User: How does a small protein grip a surface where greasy side chains lie among acidic and polar ones? The target is subunit IIA of a PTS sorbitol transporter from an unclassified Lactobacillus, and the binder is a 69-residue minibinder.

Target sequence: MEFKTKITRIGSDALKAEDQMIVLFGTAVTDEIAEVSLGQEFIDPSTQKKFTIEAGDSILIGSKKYLVNYVGRMTQENMRSIGHVNLIFNTTDNHLASAVYLDGEMDPADISLGTIITYAKS

Starting binder sequence: MKSKRKKSKKTLLKEIEKQVEKYKNTKNSEESEEAILAMLVDLLKYVYKYDPEEVEYFLKELKKYLEER

In silico complex, binder last:
Amino acid sequence: MEFKTKITRIGSDALKAEDQMIVLFGTAVTDEIAEVSLGQEFIDPSTQKKFTIEAGDSILIGSKKYLVNYVGRMTQENMRSIGHVNLIFNTTDNHLASAVYLDGEMDPADISLGTIITYAKS
Amino acid sequence: MKSKRKKSKKTLLKEIEKQVEKYKNTKNSEESEEAILAMLVDLLKYVYKYDPEEVEYFLKELKKYLEER
């Protein structure tokens, strides 16, 4: 089963190549936090409450594929409730609670309004 | 982003409390408190890059806020 979202908002400070981190929210975001984050909406909203993700799964940003190395303990809960996850690229040992750690570098050029993020089972 | 880190702790705490209220309006279970706190700790530490002592201050105030409402 795959889960697909669409980027609906890009905060003014949300995409910085040096951060190698993307903050995503669906709902429940204040204006302050919206500036440092991206908005995402599930293409099929009925699938959001069923969202799952595990190490070994994949995330596609557009057509670019990343392997999921590690998933924080609160990621599924926050994705199911408010569409929140932190994507961490070229990982460190700092294990955020609501995060997915991906193999490879983030390139801000890969992300625009309307970009599809696919959360795919292995 | 620097200007937001230079706001008073009280001002930032008000913004965080507003974020908590938005989250709670989409959930109504005790499990959501841990998820809310985890979301906010991640933001404070790794997005806003606050010092460990400042993060502990915010955590203490947020837990008190959540428990006393």

Advisor: It has to cover the nonpolar patches while giving the polar groups partners to replace the water they lose. This binder uses two helices and a lysine-rich N-terminal loop. Every structure and outcome discussed here is computed, not measured.

User: In the first trial, is the binder's valine 47 to proline predicted to be tolerated without loss of affinity?

Advisor: No, predicted affinity falls sharply. Val47, in the second helix, rests against the target's Val36, whereas the proline variant has no reliable docked position. Proline lacks the backbone NH that helical hydrogen bonding needs, so it probably distorts this stretch.

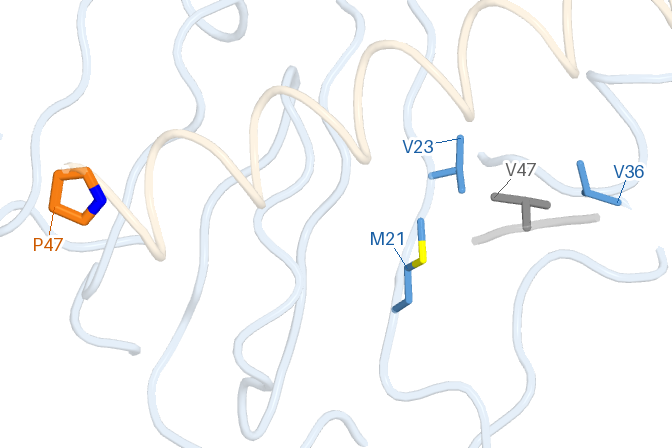
Valine 47 to proline, overlaid on the earlier pose near Met21, Val23 and Val36, with the old side chain gray, the new one orange and target residues blue. Throughout, dashed lines are the polar contacts of just the one model drawn; the description keeps to bonds found in a majority of the models.

User: Tell me whether the lysine 18 to asparagine variant is expected to gain or lose affinity.

Advisor: It is expected to lose a great deal. Lys18, in the first helix, only grazes the target's Thr30, yet with asparagine no dependable complex emerges. So faint a contact hardly explains this, though asparagine's poor helix-forming tendency may contribute.

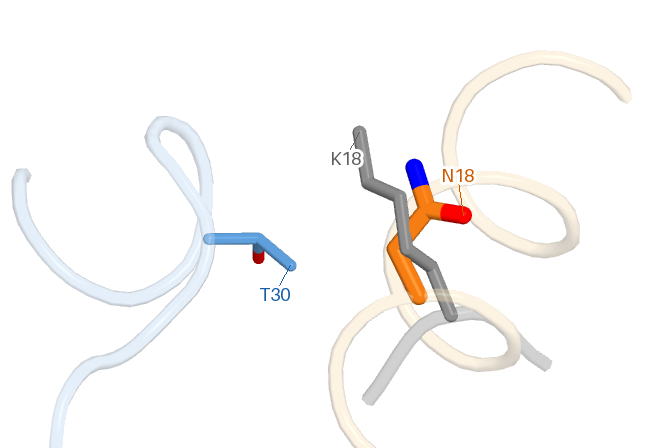
Lysine 18 to asparagine, beside the target's Thr30.

User: Characterise the predicted effect of valine 47 to asparagine on binding.

Advisor: Unfavourable: modelled binding suffers. Valine's packing on the target's Val36 gives way to glancing contacts with Met21, Val23 and Asn86. A polar amide is presumably a poor match for these largely greasy surroundings.

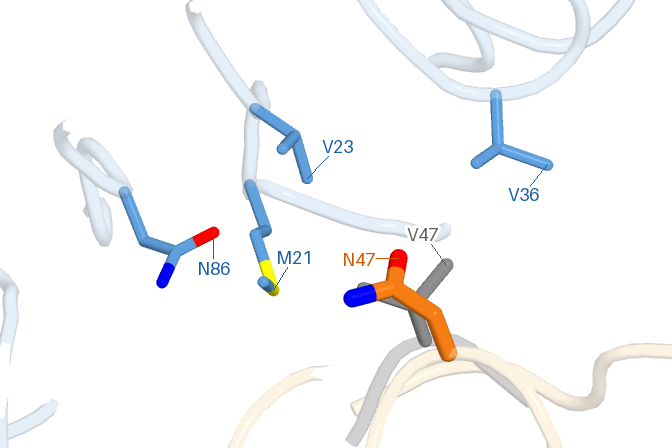
Valine 47 to asparagine, among the target's Met21, Val23, Val36 and Asn86.

User: Is alanine 38 to asparagine tolerated in the predictions?

Advisor: No, much of the predicted affinity is lost. Ala38, in the second helix, sets its methyl group against the target's Met74, and the asparagine variant finds no convincing placement. The spot may be too tight and too nonpolar for an amide.

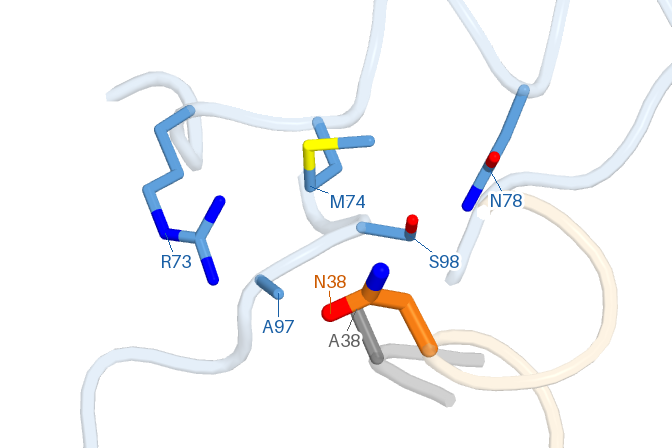
Alanine 38 to asparagine, with the target's Arg73, Met74, Asn78, Ala97 and Ser98.

User: Does tyrosine 48 to aspartate gain or lose predicted affinity?

Advisor: It loses heavily in the model. Tyr48, in the second helix, lightly brushes the target's Glu32, Ile33 and Val36, while aspartate leaves the binding arrangement uncertain. A negative charge near Glu32 could be repelled, and the ring may also support the binder's own fold.

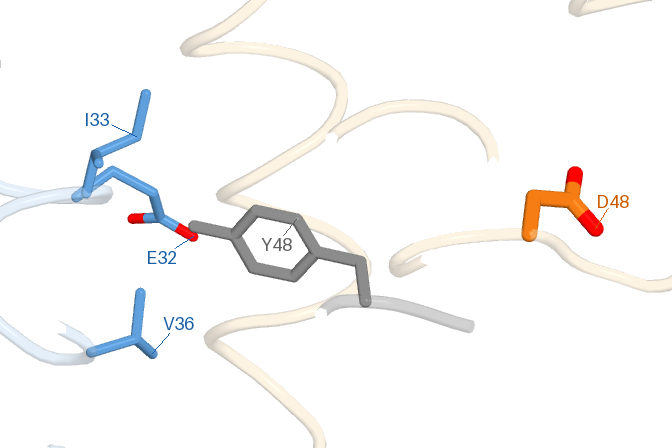
Tyrosine 48 to aspartate, overlaid on the earlier pose near the target's Glu32, Ile33 and Val36.

User: What is the computed effect of valine 47 to leucine?

Advisor: Strongly unfavourable for computed binding. Where valine sits on the target's Val36, leucine yields no trustworthy pose. Both are hydrophobic, so greasiness alone is apparently insufficient, and leucine's longer, differently branched shape may not fit.

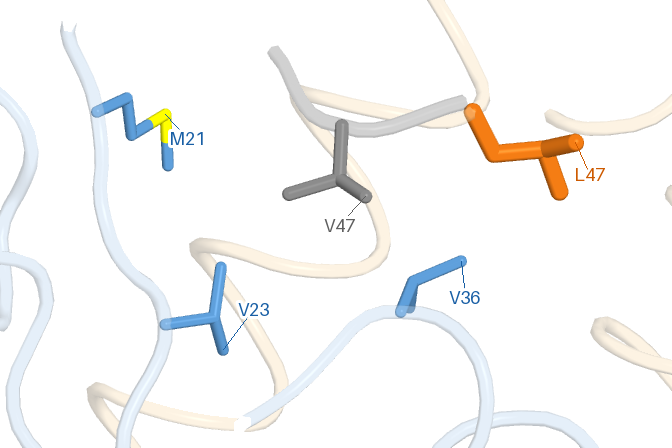
Valine 47 to leucine, overlaid on the earlier pose near the target's Met21, Val23 and Val36.

User: Can alanine 38 to leucine be made without losing predicted affinity?

Advisor: No, predicted affinity drops. Leucine keeps alanine's contact with the target's Met74 and also reaches Ala97, but the extra contact brings no benefit. Together with the asparagine result, this suggests that the position prefers a small side chain and copes better with nonpolar bulk than with polar bulk.

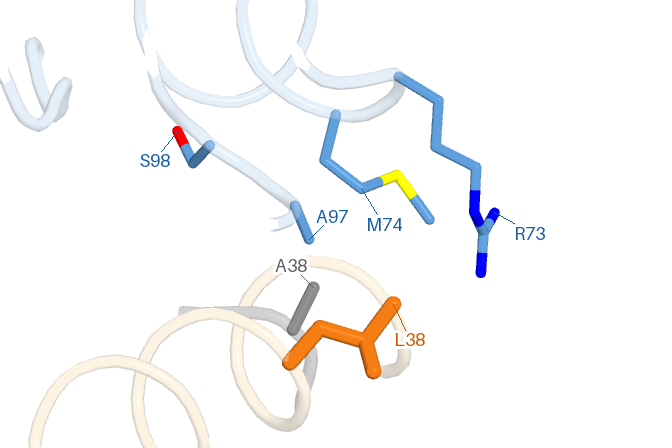
Alanine 38 to leucine, with the target's Arg73, Met74, Ala97 and Ser98.

User: Tell me whether aspartate 42 to leucine gains or loses affinity in the model.

Advisor: It loses a large amount of modelled affinity. Asp42, in the second helix, lies against the target's Leu96 and Ala97 and hydrogen bonds to the backbone of Ala97 and Ser98. With leucine, the binder cannot be placed with any assurance. A hydrocarbon side chain cannot make those bonds, which probably anchor the helix to this target loop.

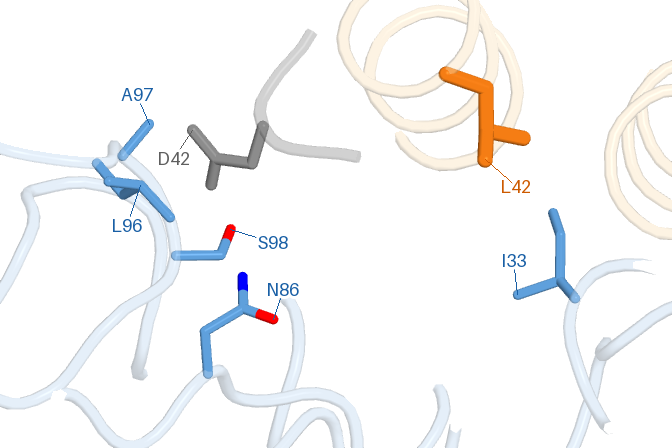
Aspartate 42 to leucine, overlaid on the earlier pose near the target's Ile33, Asn86, Leu96, Ala97 and Ser98.

User: Characterise the expected effect of valine 47 to tyrosine.

Advisor: Very unfavourable: binding is expected to suffer badly. Tyrosine still meets the target's Val36, but farther off the binder's Tyr23 loses its packing on the target's Asn78. The big ring may nudge the binder out of position. With proline, asparagine and leucine also doing worse, the site seems to need something compact, nonpolar and compatible with a helix.

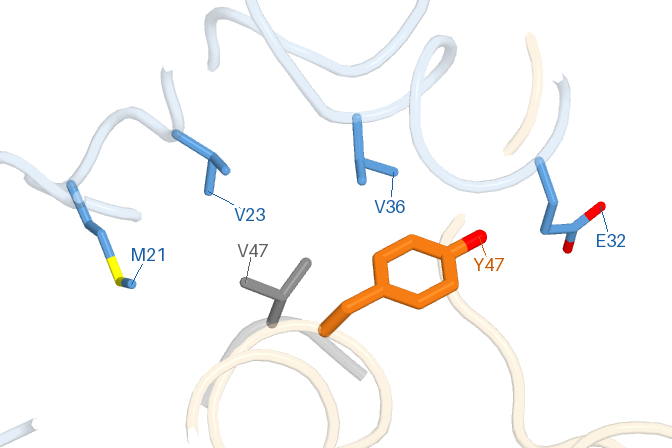
Valine 47 to tyrosine, with the target's Met21, Val23, Glu32 and Val36.

User: Is lysine 27 to arginine tolerated, as far as predicted affinity goes?

Advisor: No, predicted affinity declines. Neither side chain, at this position in the first helix, holds a consistent contact with the target, and both are positive. The binder's Asp42 stops packing on the target's Ala97, but the contacts do not show why.

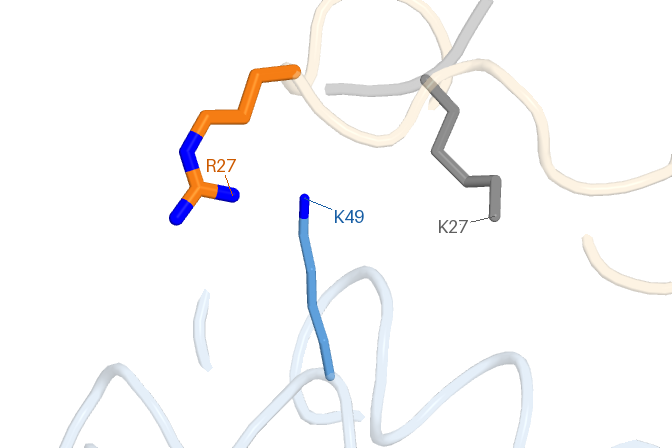
Lysine 27 to arginine, with the old binder overlaid on the new pose and the target's Lys49 drawn.

User: Is the alanine 35 to glutamate variant predicted to gain or lose affinity?

Advisor: It is predicted to lose severely. Ala35, in the second helix, nestles against the target's Glu77, and its backbone hydrogen bonds to Asn78. The glutamate variant has no credible docked structure. It likely crowds this close approach and puts one negative charge beside another.

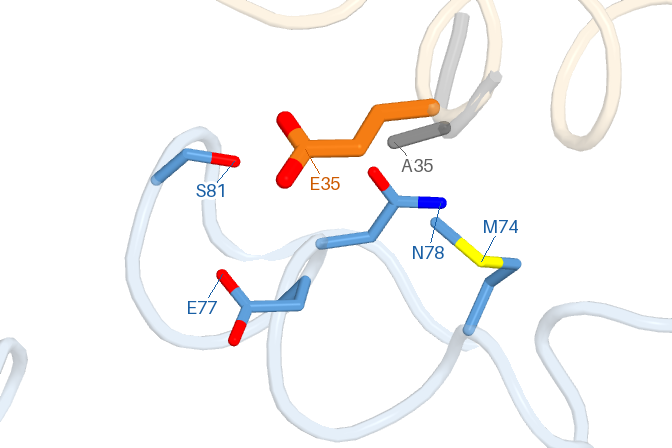
Alanine 35 to glutamate, with the target's Met74, Glu77, Asn78 and Ser81.

User: How does glutamate 31 to isoleucine affect modelled binding?

Advisor: Favourably: modelled binding improves. Glu31, in the loop between the helices, just skims the target's Glu77, whereas isoleucine packs against Ser81 and Ile82. The gain plausibly comes from covering a nonpolar patch and removing an acid from near another acid.

The first helix's contacts shift too. The binder's Leu12 now meets the target's Glu32, and its Glu15 gains packing on Thr30 and a hydrogen bond to the Glu32 backbone. Its Lys22 lets go of the target's Ala28, Val29 and Thr30. This becomes the best design so far, and Ile31 is carried forward.

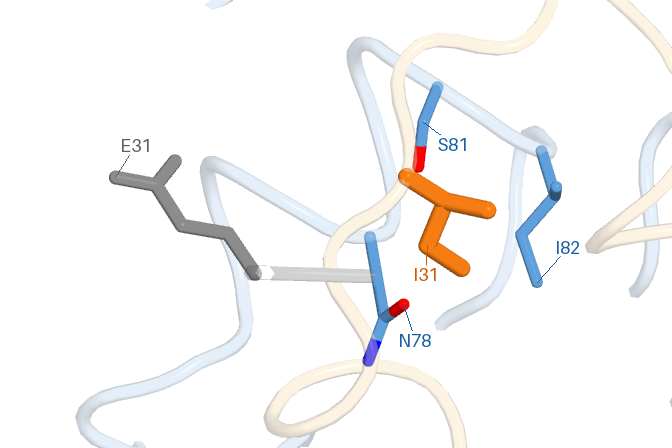
Glutamate 31 to isoleucine, with the old binder overlaid on the new pose near the target's Asn78, Ser81 and Ile82.

User: On that design, is glutamate 15 to aspartate tolerated without loss of predicted affinity?

Advisor: Yes, and predicted affinity even improves. Glu15, in the first helix, packs on the target's Thr30 and Glu32 and bonds to the Glu32 backbone, but its charge lies close to that of Glu32. The shorter aspartate keeps those contacts, avoids the close pairing of like charges and adds a hydrogen bond to Thr30, which probably accounts for the gain.

Elsewhere, the binder's Lys4 picks up the target's Val36 and Asp13 backbone, and its Lys6 forms a salt bridge with Asp13, while its Gln19 loses a bond to the Ala28 backbone. The best design so far now carries both Asp15 and Ile31.

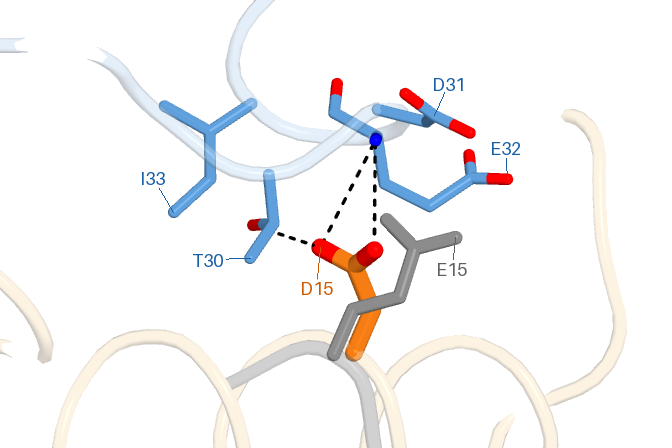
Glutamate 15 to aspartate, with the target's Thr30, Asp31, Glu32 and Ile33.

User: Tell me whether methionine 39 to threonine gains or loses computed affinity.

Advisor: It loses substantially in computed affinity. Met39, in the second helix, lies on the target's Phe25 and His84. Threonine touches both and adds a hydrogen bond to Asn78. Other contacts rearrange, with a few gained, but the binder's Leu12 and Asp15 lose their respective packing and backbone bond at the target's Glu32, and its Tyr23 loses a bond to Thr27. A short polar side chain probably fills this aromatic site less well than flexible methionine.

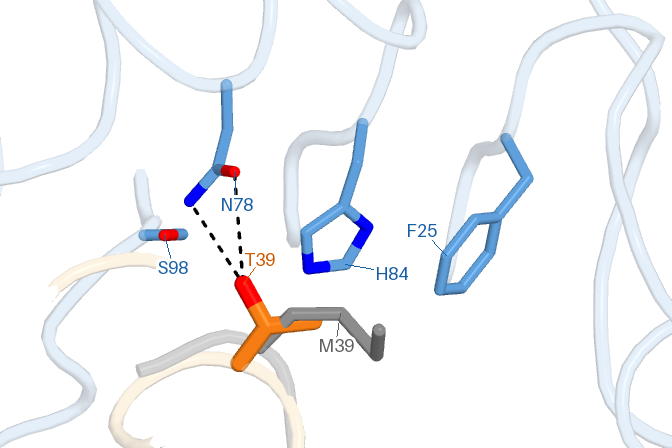
Methionine 39 to threonine, with the target's Phe25, Asn78, His84 and Ser98.

User: Characterise the predicted effect of lysine 22 to leucine.

Advisor: Unfavourable: predicted binding weakens. In the best design so far, Lys22 of the first helix has no lasting target contact, and leucine merely grazes the target's Thr30. The binder's Met1 and Lys4 lose contacts with the target's Asp19, and Lys4 its bond to the Asp13 backbone. Removing a positive charge near an acidic surface may matter, but the local contacts offer little explanation.

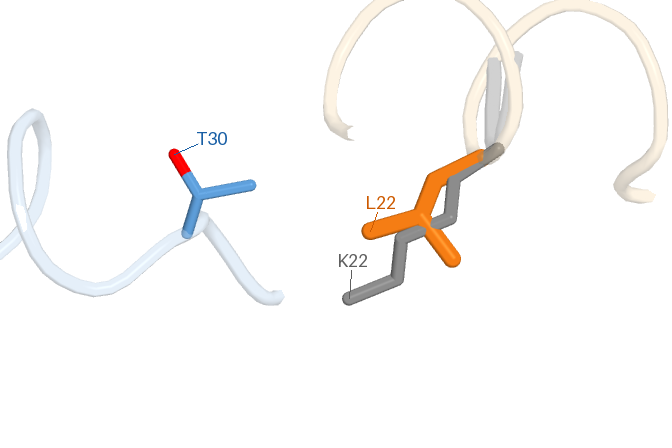
Lysine 22 to leucine, beside the target's Thr30.

User: Is alanine 35 to glycine expected to be tolerated?

Advisor: Yes, with expected affinity about unchanged. Glycine gives up the packing on the target's Glu77 but keeps the backbone hydrogen bond to Asn78. Given the glutamate result, staying small and uncharged seems to matter more than the methyl group. With no clear gain, Ala35 stays.

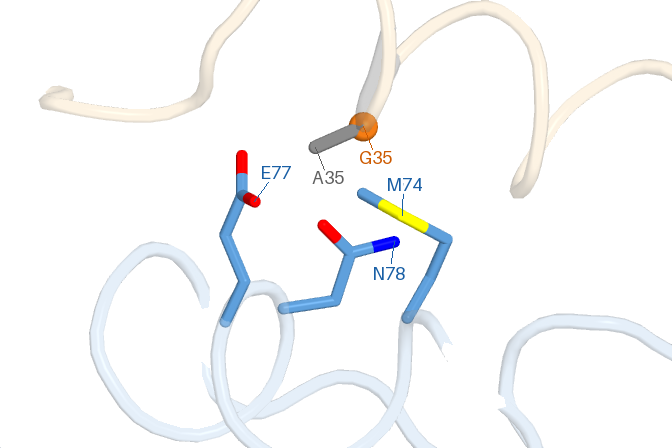
Alanine 35 to glycine, with the target's Met74, Glu77 and Asn78.

User: Does lysine 7 to methionine gain or lose modelled affinity?

Advisor: Neither; modelled affinity is much the same. Lys7, in the N-terminal loop, forms a salt bridge with the target's Glu32, which methionine replaces with packing. The binder's Arg5 now pairs with the target's Glu32 and Glu35, and its Lys2 meets Asp19, while its Met1 and Lys4 lose contacts. The loop seems able to trade one charged partner for another. Lys7 is retained.

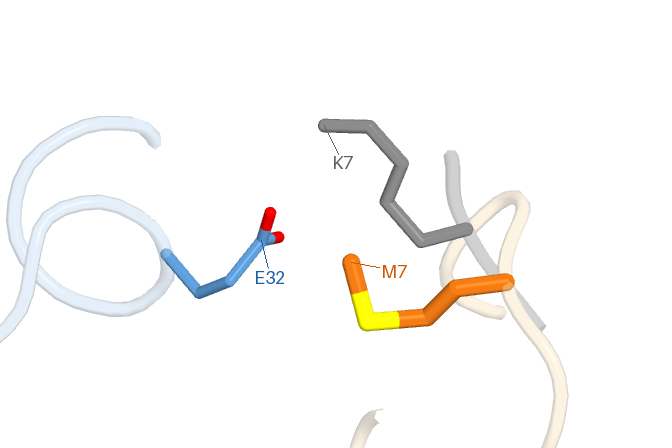
Lysine 7 to methionine, beside the target's Glu32.

User: What does tyrosine 46 to phenylalanine do to predicted binding?

Advisor: It is highly unfavourable, with a large predicted loss. Both rings, in the second helix, pack on the target's Asn94 and Leu96. The binder's Lys7 gains packing on the target's Glu32, but its Lys4 loses its backbone bond to Asp13, its salt bridge to Asp19 and its contact with Val36. Only a hydroxyl is removed, and it has no evident hydrogen bond to the target, so the local contacts leave the loss unexplained.

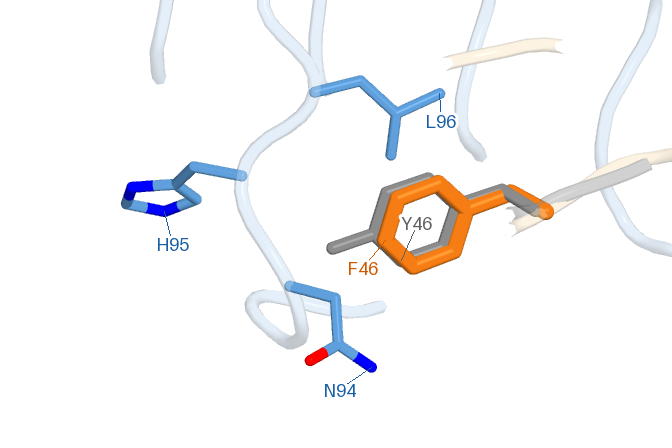
Tyrosine 46 to phenylalanine, with the target's Asn94, His95 and Leu96.

User: Which design comes out best overall?

Advisor: The one with glutamate 31 to isoleucine and glutamate 15 to aspartate. It is predicted to bind far better than the starting design, and its interface is modelled with confidence.

Final binder sequence: MKSKRKKSKKTLLKDIEKQVEKYKNTKNSEISEEAILAMLVDLLKYVYKYDPEEVEYFLKELKKYLEER

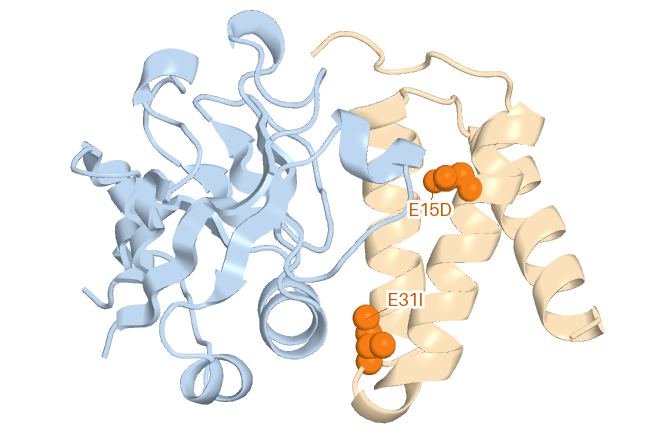
The whole final complex, with the target pale blue, the binder pale orange and the side chains that differ from the start as orange spheres.

User: So what does this target want from a binder?

Advisor: The predictions favour a closely fitted second helix. That means small residues at binder positions 35 and 38, facing the target's Glu77 and Met74, and methionine at 39 over Phe25 and His84. It also means aspartate at 42 for the backbone of Ala97 and Ser98, tyrosine at 46 against Asn94 and Leu96, and valine at 47 and tyrosine at 48 beside Val36.

Beyond that helix, they favour nonpolar isoleucine at 31 against the target's Ser81 and Ile82, and a short hydrogen-bonding acid at 15 beside Thr30. Lysines 18, 22 and 27 are best kept despite their sparse contacts, while position 7 also accepts methionine.

They disfavour acidic side chains crowding the target's Glu32 or Glu77, extra bulk at binder positions 35, 38 and 47, proline at 47, and polar replacements at the nonpolar contacts. An added contact or hydrogen bond appears to help only when the side chain also fits its site.